Biochemist: The target is a stage 0 sporulation protein A homolog from Eubacteriales, and the binder is a nanobody.

Target: MRNMSYGVKKKKILIIEDDPVLNQGICLTLGRAEYEIEKAFCLEEARSRYKKESFDLVLLDFNLPDGSGYDFLKEIRQESKESILILTTNDLEIDMIKALGLRVDDYVTKPFSLMVLRARVEALLRCSSMDRRQEID

Starting nanobody: QVQLVESGGGLVQAGGSLRLSCAASGSIGIIISQGWYRQAPGKQRELVATINSGGSTRYADSVKGRFTISRDNAKNTVYLQMNSLKPEDTAVYYCRHLVLSDDTVSEYWGQGTQVTVSS

The two are predicted to dock like this:
Amino acid sequence: MRNMSYGVKKKKILIIEDDPVLNQGICLTLGRAEYEIEKAFCLEEARSRYKKESFDLVLLDFNLPDGSGYDFLKEIRQESKESILILTTNDLEIDMIKALGLRVDDYVTKPFSLMVLRARVEALLRCSSMDRRQEID
Amino acid sequence: QVQLVESGGGLVQAGGSLRLSCAASGSIGIIISQGWYRQAPGKQRELVATINSGGSTRYADSVKGRFTISRDNAKNTVYLQMNSLKPEDTAVYYCRHLVLSDDTVSEYWGQGTQVTVSS
Repeated sequence: MRNMSYGVKKKKILIIEDDPVLNQGICLTLGRAEYEIEKAFCLEEARSRYKKESFDLVLLDFNLPDGSGYDFLKEIRQESKESILILTTNDLEIDMIKALGLRVDDYVTKPFSLMVLRARVEALLRCSSMDRRQEID
Repeated sequence: QVQLVESGGGLVQAGGSLRLSCAASGSIGIIISQGWYRQAPGKQRELVATINSGGSTRYADSVKGRFTISRDNAKNTVYLQMNSLKPEDTAVYYCRHLVLSDDTVSEYWGQGTQVTVSS
């Protein structure tokens, strides 16, 4: 039985991670019938996919080959309401994001468990469904 | 569970070359990314070069065309070939590995090797 079959849309997730093994591992770990996952391996691809459609969650690894995750975060956060989960290597990046006033919904620092990452993604998407229905009308 | 040892640093004249090596030992899982970072006195650590599991490389703008990252999987060793060195390249150079082992993504760092470029 489809859950909420009347008008229910799959949750759309954008995964931005340049390493193909890690990107695929995250995708497989997050794989669910309720999710539609788009991959980007660099900022250029991320920008292209982000322009084409809306996402419920953006998972952003800050270490990308063609630029800073800060720049992308600034670009999408000016008026967007999607959930953002940051993969980062250190607390200094988190402190910088906070100092710049950029809103993110969760952070995961390396080292991390892929199953813990899945649990955090599921929590963010569950809260988004309850509190922020598709752009709050 | 992974130990990284850098070598190959030293004093070199501007315009010269050095090759850094990073030997990995211990229980090495699946390599996600390997790379080199550097820290000059009074500055933050910065990315120099990385190579991911698929062989794709990334370089800081300040080193593009002069530095080359490579690896030898048989020796569990990552290299940084540094050509056309400048005084601005003077720093402690650190090797970094990002690995996946037992569902856990972990980061390992070496202790660093000093590179000094004299004018």

Which site is involved?

Structural biologist: It spans target loop residues D18, D19, N63 to P65, T89 and K110 to S113, plus helical residues P20 to L22, L92 and L114. All structures and outcomes here are computed predictions rather than laboratory measurements. Each step makes swaps in the template, the best nanobody so far, and is compared with it.

Biochemist: What does the first step, V105L+S106M in CDR3, do?

Structural biologist: Neither old residue has assignable contacts, since the starting nanobody cannot be placed reliably. The variant underperforms in silico. Its placement is also uncertain, so contacts offer no explanation.

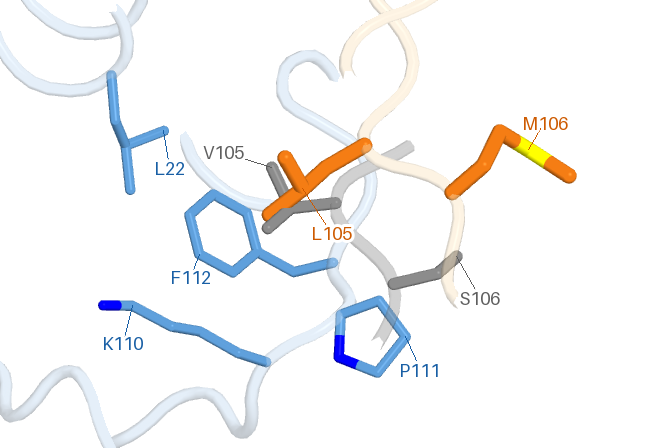
V105L+S106M with target L22, K110, P111 and F112, showing old side chains gray, new ones orange and target residues blue. Throughout, dashed lines are the polar contacts of just the one model drawn; only those that persist from model to model count as bonds in the text.

Biochemist: And S53R+V105L?

Structural biologist: S53 in CDR2, like V105, has no clear partner. This pair underperforms in silico too, and no dependable binding mode emerges to say why.

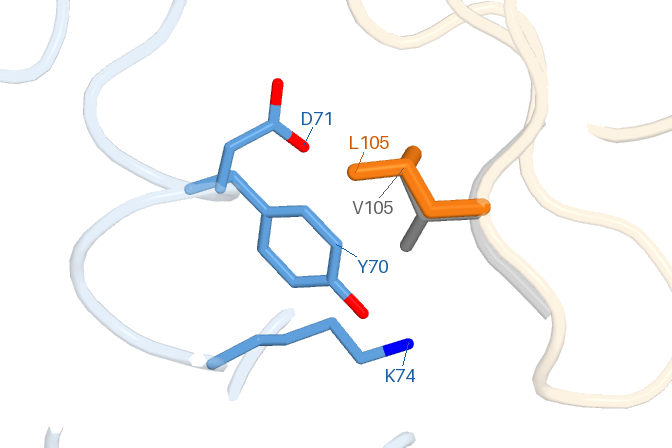
V105L with target Y70, D71 and K74, the old binder superimposed on the new pose.

Biochemist: What about S53I+R58L, both in CDR2?

Structural biologist: Polar residues with unknown contacts become hydrophobic, and the result underperforms in silico. Its position on the target remains unresolved.

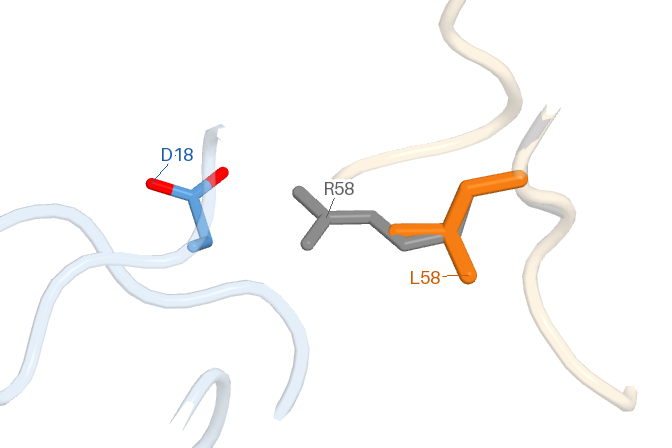
R58L with target D18, the old binder overlaid on the new pose.

Biochemist: How does N52M+D103E fare?

Structural biologist: The partners of N52 in CDR2 and D103 in CDR3 are likewise undefined. The variant underperforms in silico, again without an interpretable interface, so the start remains the template.

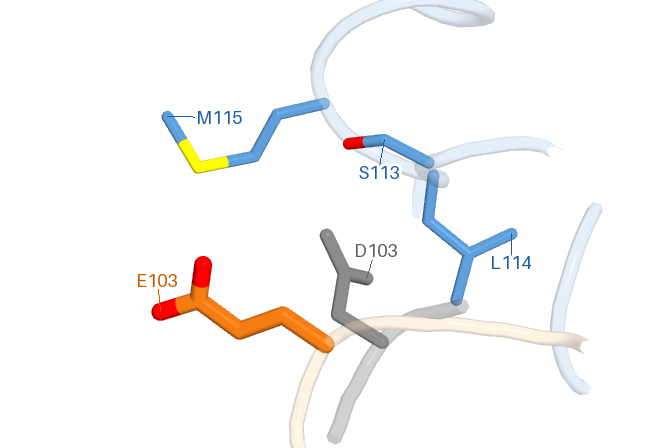
D103E with target S113, L114 and M115.

Biochemist: What happens with I32F+S33T?

Structural biologist: These CDR1 residues also begin without assignable contacts. The variant outperforms the template in silico by a wide margin, and both swaps carry forward. The nanobody now has a defined pose: F32 rests against target D19, V21 and L22, while T33 hydrogen-bonds to target D19 through backbone and side chain. An aromatic ring on a hydrophobic patch, beside a hydroxyl meeting a carboxylate, plausibly anchors the loop, though neither swap can be credited alone.

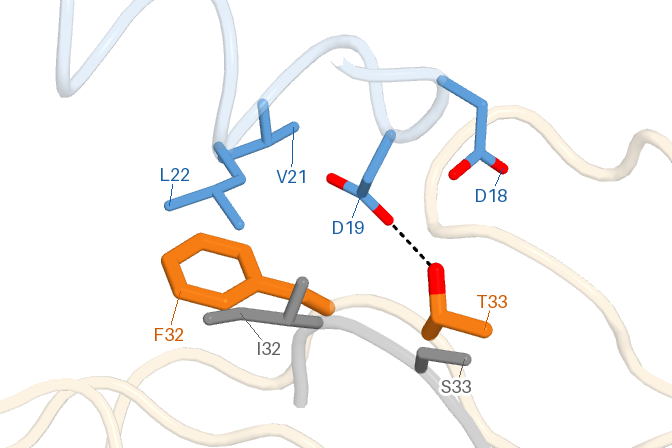
I32F+S33T with target D18, D19, V21 and L22.

Biochemist: Next is N52T+T104I. What are those residues doing?

Structural biologist: N52 hydrogen-bonds to the backbone of target D18 and lies against target D19 and P20. T104, in CDR3, grazes target P111, F112 and S113. In silico, the pair underperforms. I104 sits more snugly on those neighbors, but T52 lacks the hydrogen bond, and binder D103 loses its packing with target M115. Threonine may be too short to replace the amide.

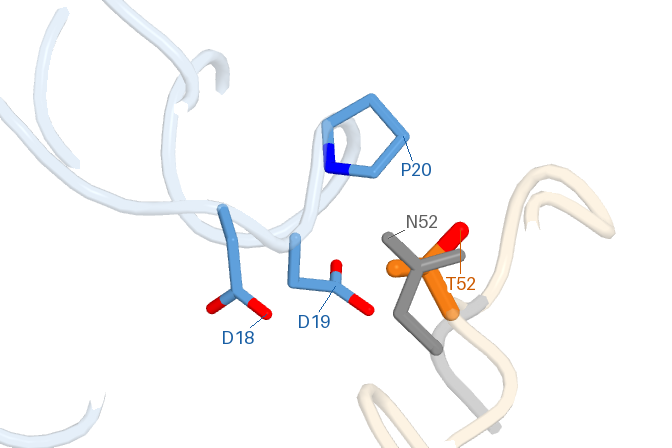
N52T with target D18, D19 and P20.

Biochemist: And N52T+D103G?

Structural biologist: N52 has that same bond. D103 hydrogen-bonds to target S113 and the backbones of target L114 and M115, also nestling against the latter two. This variant underperforms heavily in silico. T52 meets target D18 and D19 without a hydrogen bond, and G103 keeps only its backbone bond to target L114. Losing polar contacts in both loops at once may be the cost.

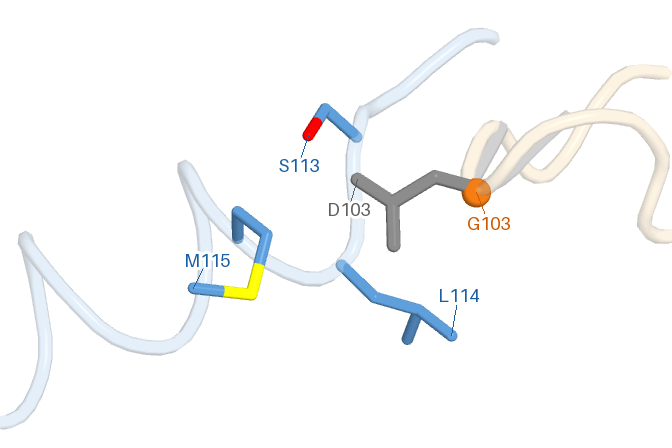
D103G with target S113, L114 and M115.

Biochemist: What comes of L100I+D103V?

Structural biologist: L100, in CDR3, leans on target L114, while D103 engages target S113 through M115. The design underperforms badly in silico and can no longer be placed reliably. Both new side chains branch close to the backbone, which might distort the loop.

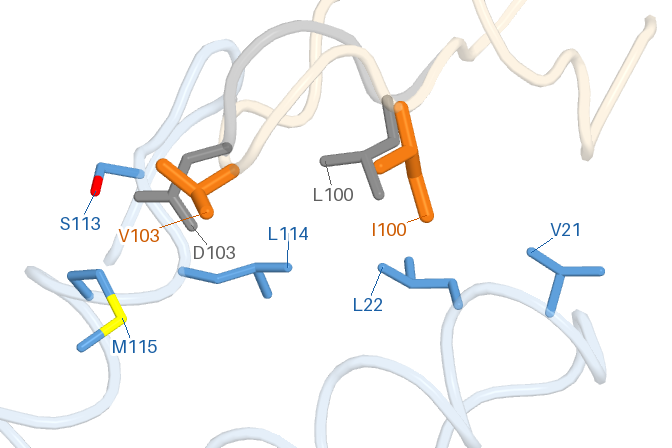
L100I+D103V with target V21, L22, S113, L114 and M115.

Biochemist: How about G54D+L100I?

Structural biologist: G54, in CDR2, brushes target P20, and L100 contacts target L114. This step also underperforms greatly in silico. The pose becomes uncertain, so contacts cannot apportion blame between the added charge and the reshaped side chain.

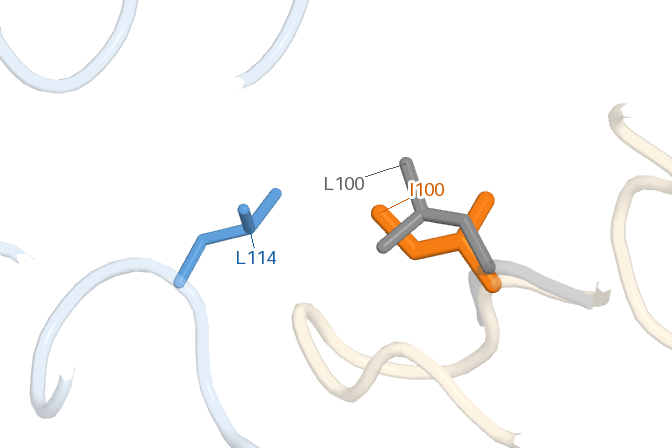
L100I with target L114.

Biochemist: What do the tyrosines of F32Y+V105Y do?

Structural biologist: F32 covers target D19, V21 and L22. V105 pairs its backbone with that of target F112 and sits against target F112 and L114. The variant underperforms sharply in silico, with no trustworthy placement. A hydroxyl at 32 or extra bulk at 105 may fit these largely hydrophobic surfaces poorly.

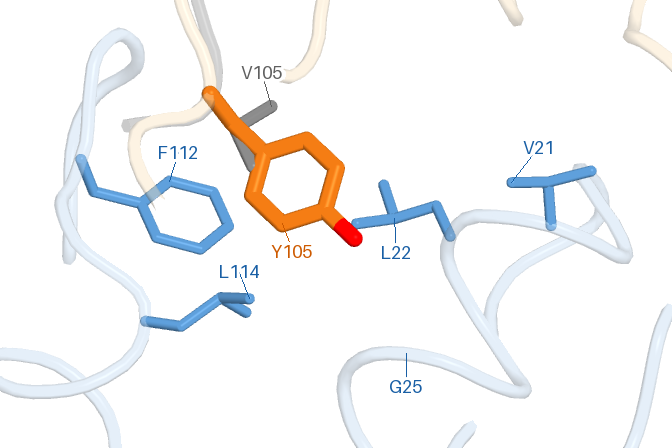
V105Y with target V21, L22, G25, F112 and L114.

Biochemist: And I30S+F32N, in CDR1?

Structural biologist: I30 skims target V21, part of the patch under F32. In silico, the pair underperforms by a large margin. The pose shifts, S30 has no lasting contact, and N32 scarcely reaches target D19. Binder T33 loses its backbone bond to target D19, and binder S53 its hydrogen bond and packing with target V21. Small polar residues probably cannot replace the hydrophobic cover.

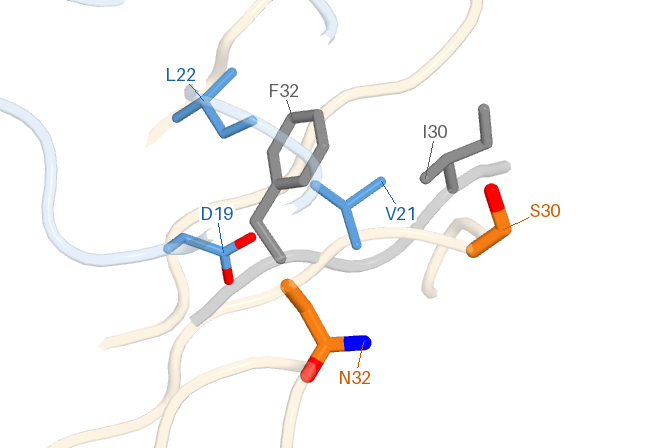
I30S+F32N with target D19, V21 and L22.

Biochemist: Where does S101L+D103G lead?

Structural biologist: S101, in CDR3, has no persistent partner, whereas D103 has its network with target S113 through M115. The variant outperforms in silico and becomes the template. L101 makes no stable contact either, and G103 retains just the backbone bond to target L114, so contacts do not explain the gain. Loop conformation might. Since D103G also appears in the losing pair with N52T, the accompanying swap seems to matter.

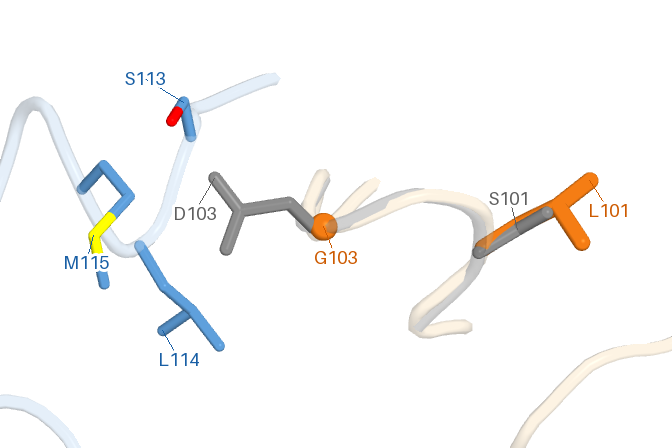
S101L+D103G with target S113, L114 and M115.

Biochemist: What about T33Y+L100F?

Structural biologist: T33 hydrogen-bonds to target D19, and L100 rests on target L114. This design underperforms severely in silico and loses its defined pose. Either ring could be too large for the available space.

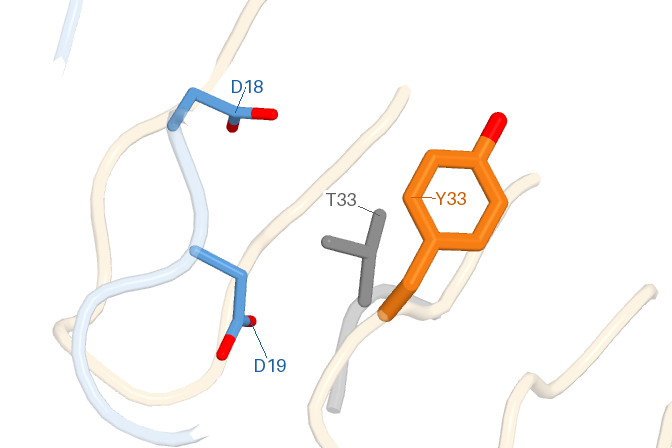
T33Y with target D18 and D19, the variant overlaid on the earlier design's pose.

Biochemist: How does R96Q+T104I compare?

Structural biologist: R96, in CDR3, lightly touches target T89 and K110, as T104 does target P111, F112 and S113. The pair outperforms the template in silico, and both swaps are kept. Q96 has no regular contact, and I104 only grazes the same neighbors. Removing a positive charge near target K110 may relieve repulsion, although that swap is not isolated.

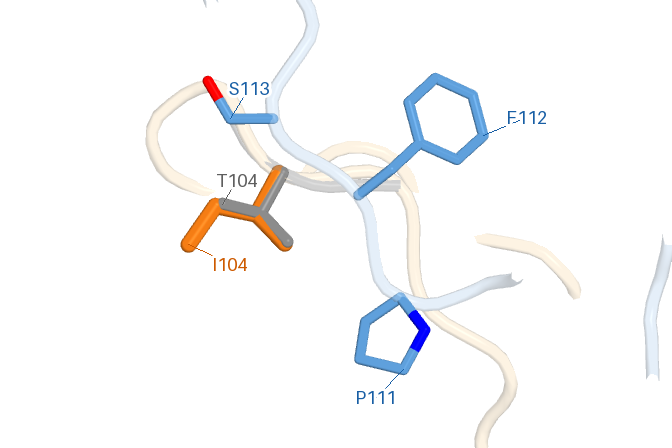
T104I with target P111, F112 and S113.

Biochemist: And N52T+L100I?

Structural biologist: N52 bonds to the backbone of target D18 and lies against target D19, while L100 meets target L114. In silico, the variant underperforms by far, and its placement is unreliable. Both swaps have appeared only in losing pairs, suggesting that the original shapes fit better.

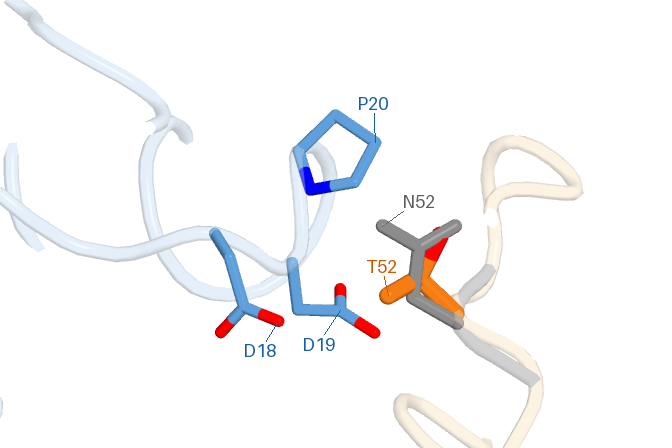
N52T with target D18, D19 and P20.

Biochemist: What happens with G54D+Q96R?

Structural biologist: G54 just reaches target P20, and Q96 has no consistent partner. The result underperforms strongly in silico. D54 presses on target P20, but binder S53 loses its bond to the backbone of target V21, and R96 puts positive charge near target K110. Repulsion, a disturbed CDR2 or both could be responsible.

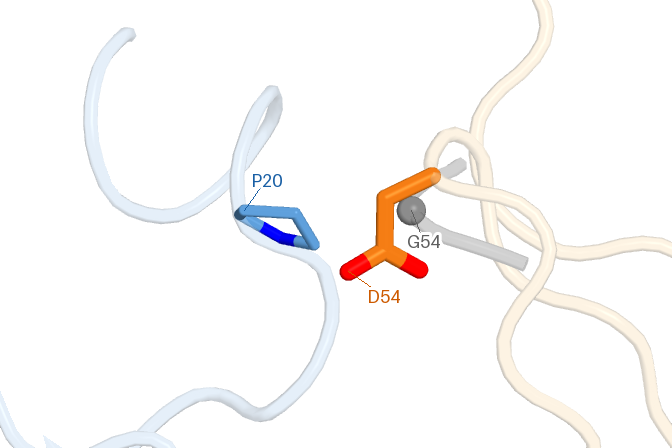
G54D with target P20.

Biochemist: Which design is best overall?

Structural biologist: The one carrying I32F+S33T+R96Q+S101L+D103G+T104I. It far outperforms the start in silico and has a confidently predicted interface.

Final nanobody: QVQLVESGGGLVQAGGSLRLSCAASGSIGIIFTQGWYRQAPGKQRELVATINSGGSTRYADSVKGRFTISRDNAKNTVYLQMNSLKPEDTAVYYCQHLVLLDGIVSEYWGQGTQVTVSS

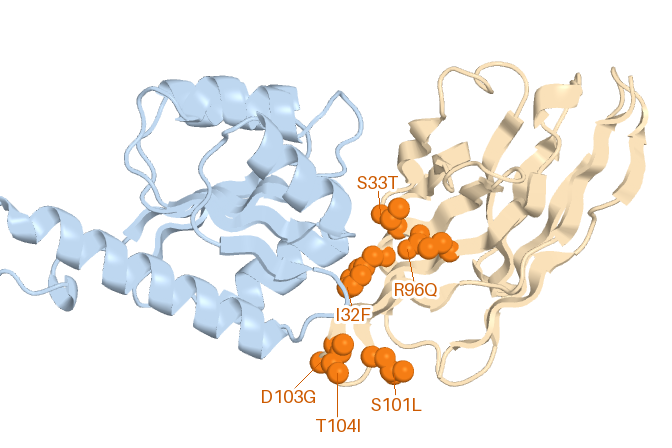
The final complex, target pale blue and binder pale orange, with side chains that differ from the start as orange spheres.

Biochemist: So what does this target want from a binder?

Structural biologist: In CDR1, the predictions favor phenylalanine at 32 over target V21 and L22, and a small hydrogen-bonding residue, threonine, at 33 facing target D19. In CDR2, they favor the N52 amide for the backbone of target D18. S53 supplies hydrogen bonds to target D19 and the V21 backbone, while R58 bonds to target N63 and the L64 backbone and lies against target P65.

In CDR3, the favored design sets aliphatic L100 and V105 against target L114, and pairs the backbones of G103 and V105 with target L114 and F112, respectively. L98 and E107 rest against target K110, with E107 also reaching target T89. Neutral glutamine appears preferable to arginine at 96.

The predictions disfavor designs with tyrosine or asparagine at 32, aromatic rings at 33, 100 or 105, isoleucine at 100, threonine at 52 or aspartate at 54. Because every swap comes paired with another, each single-position preference remains an inference.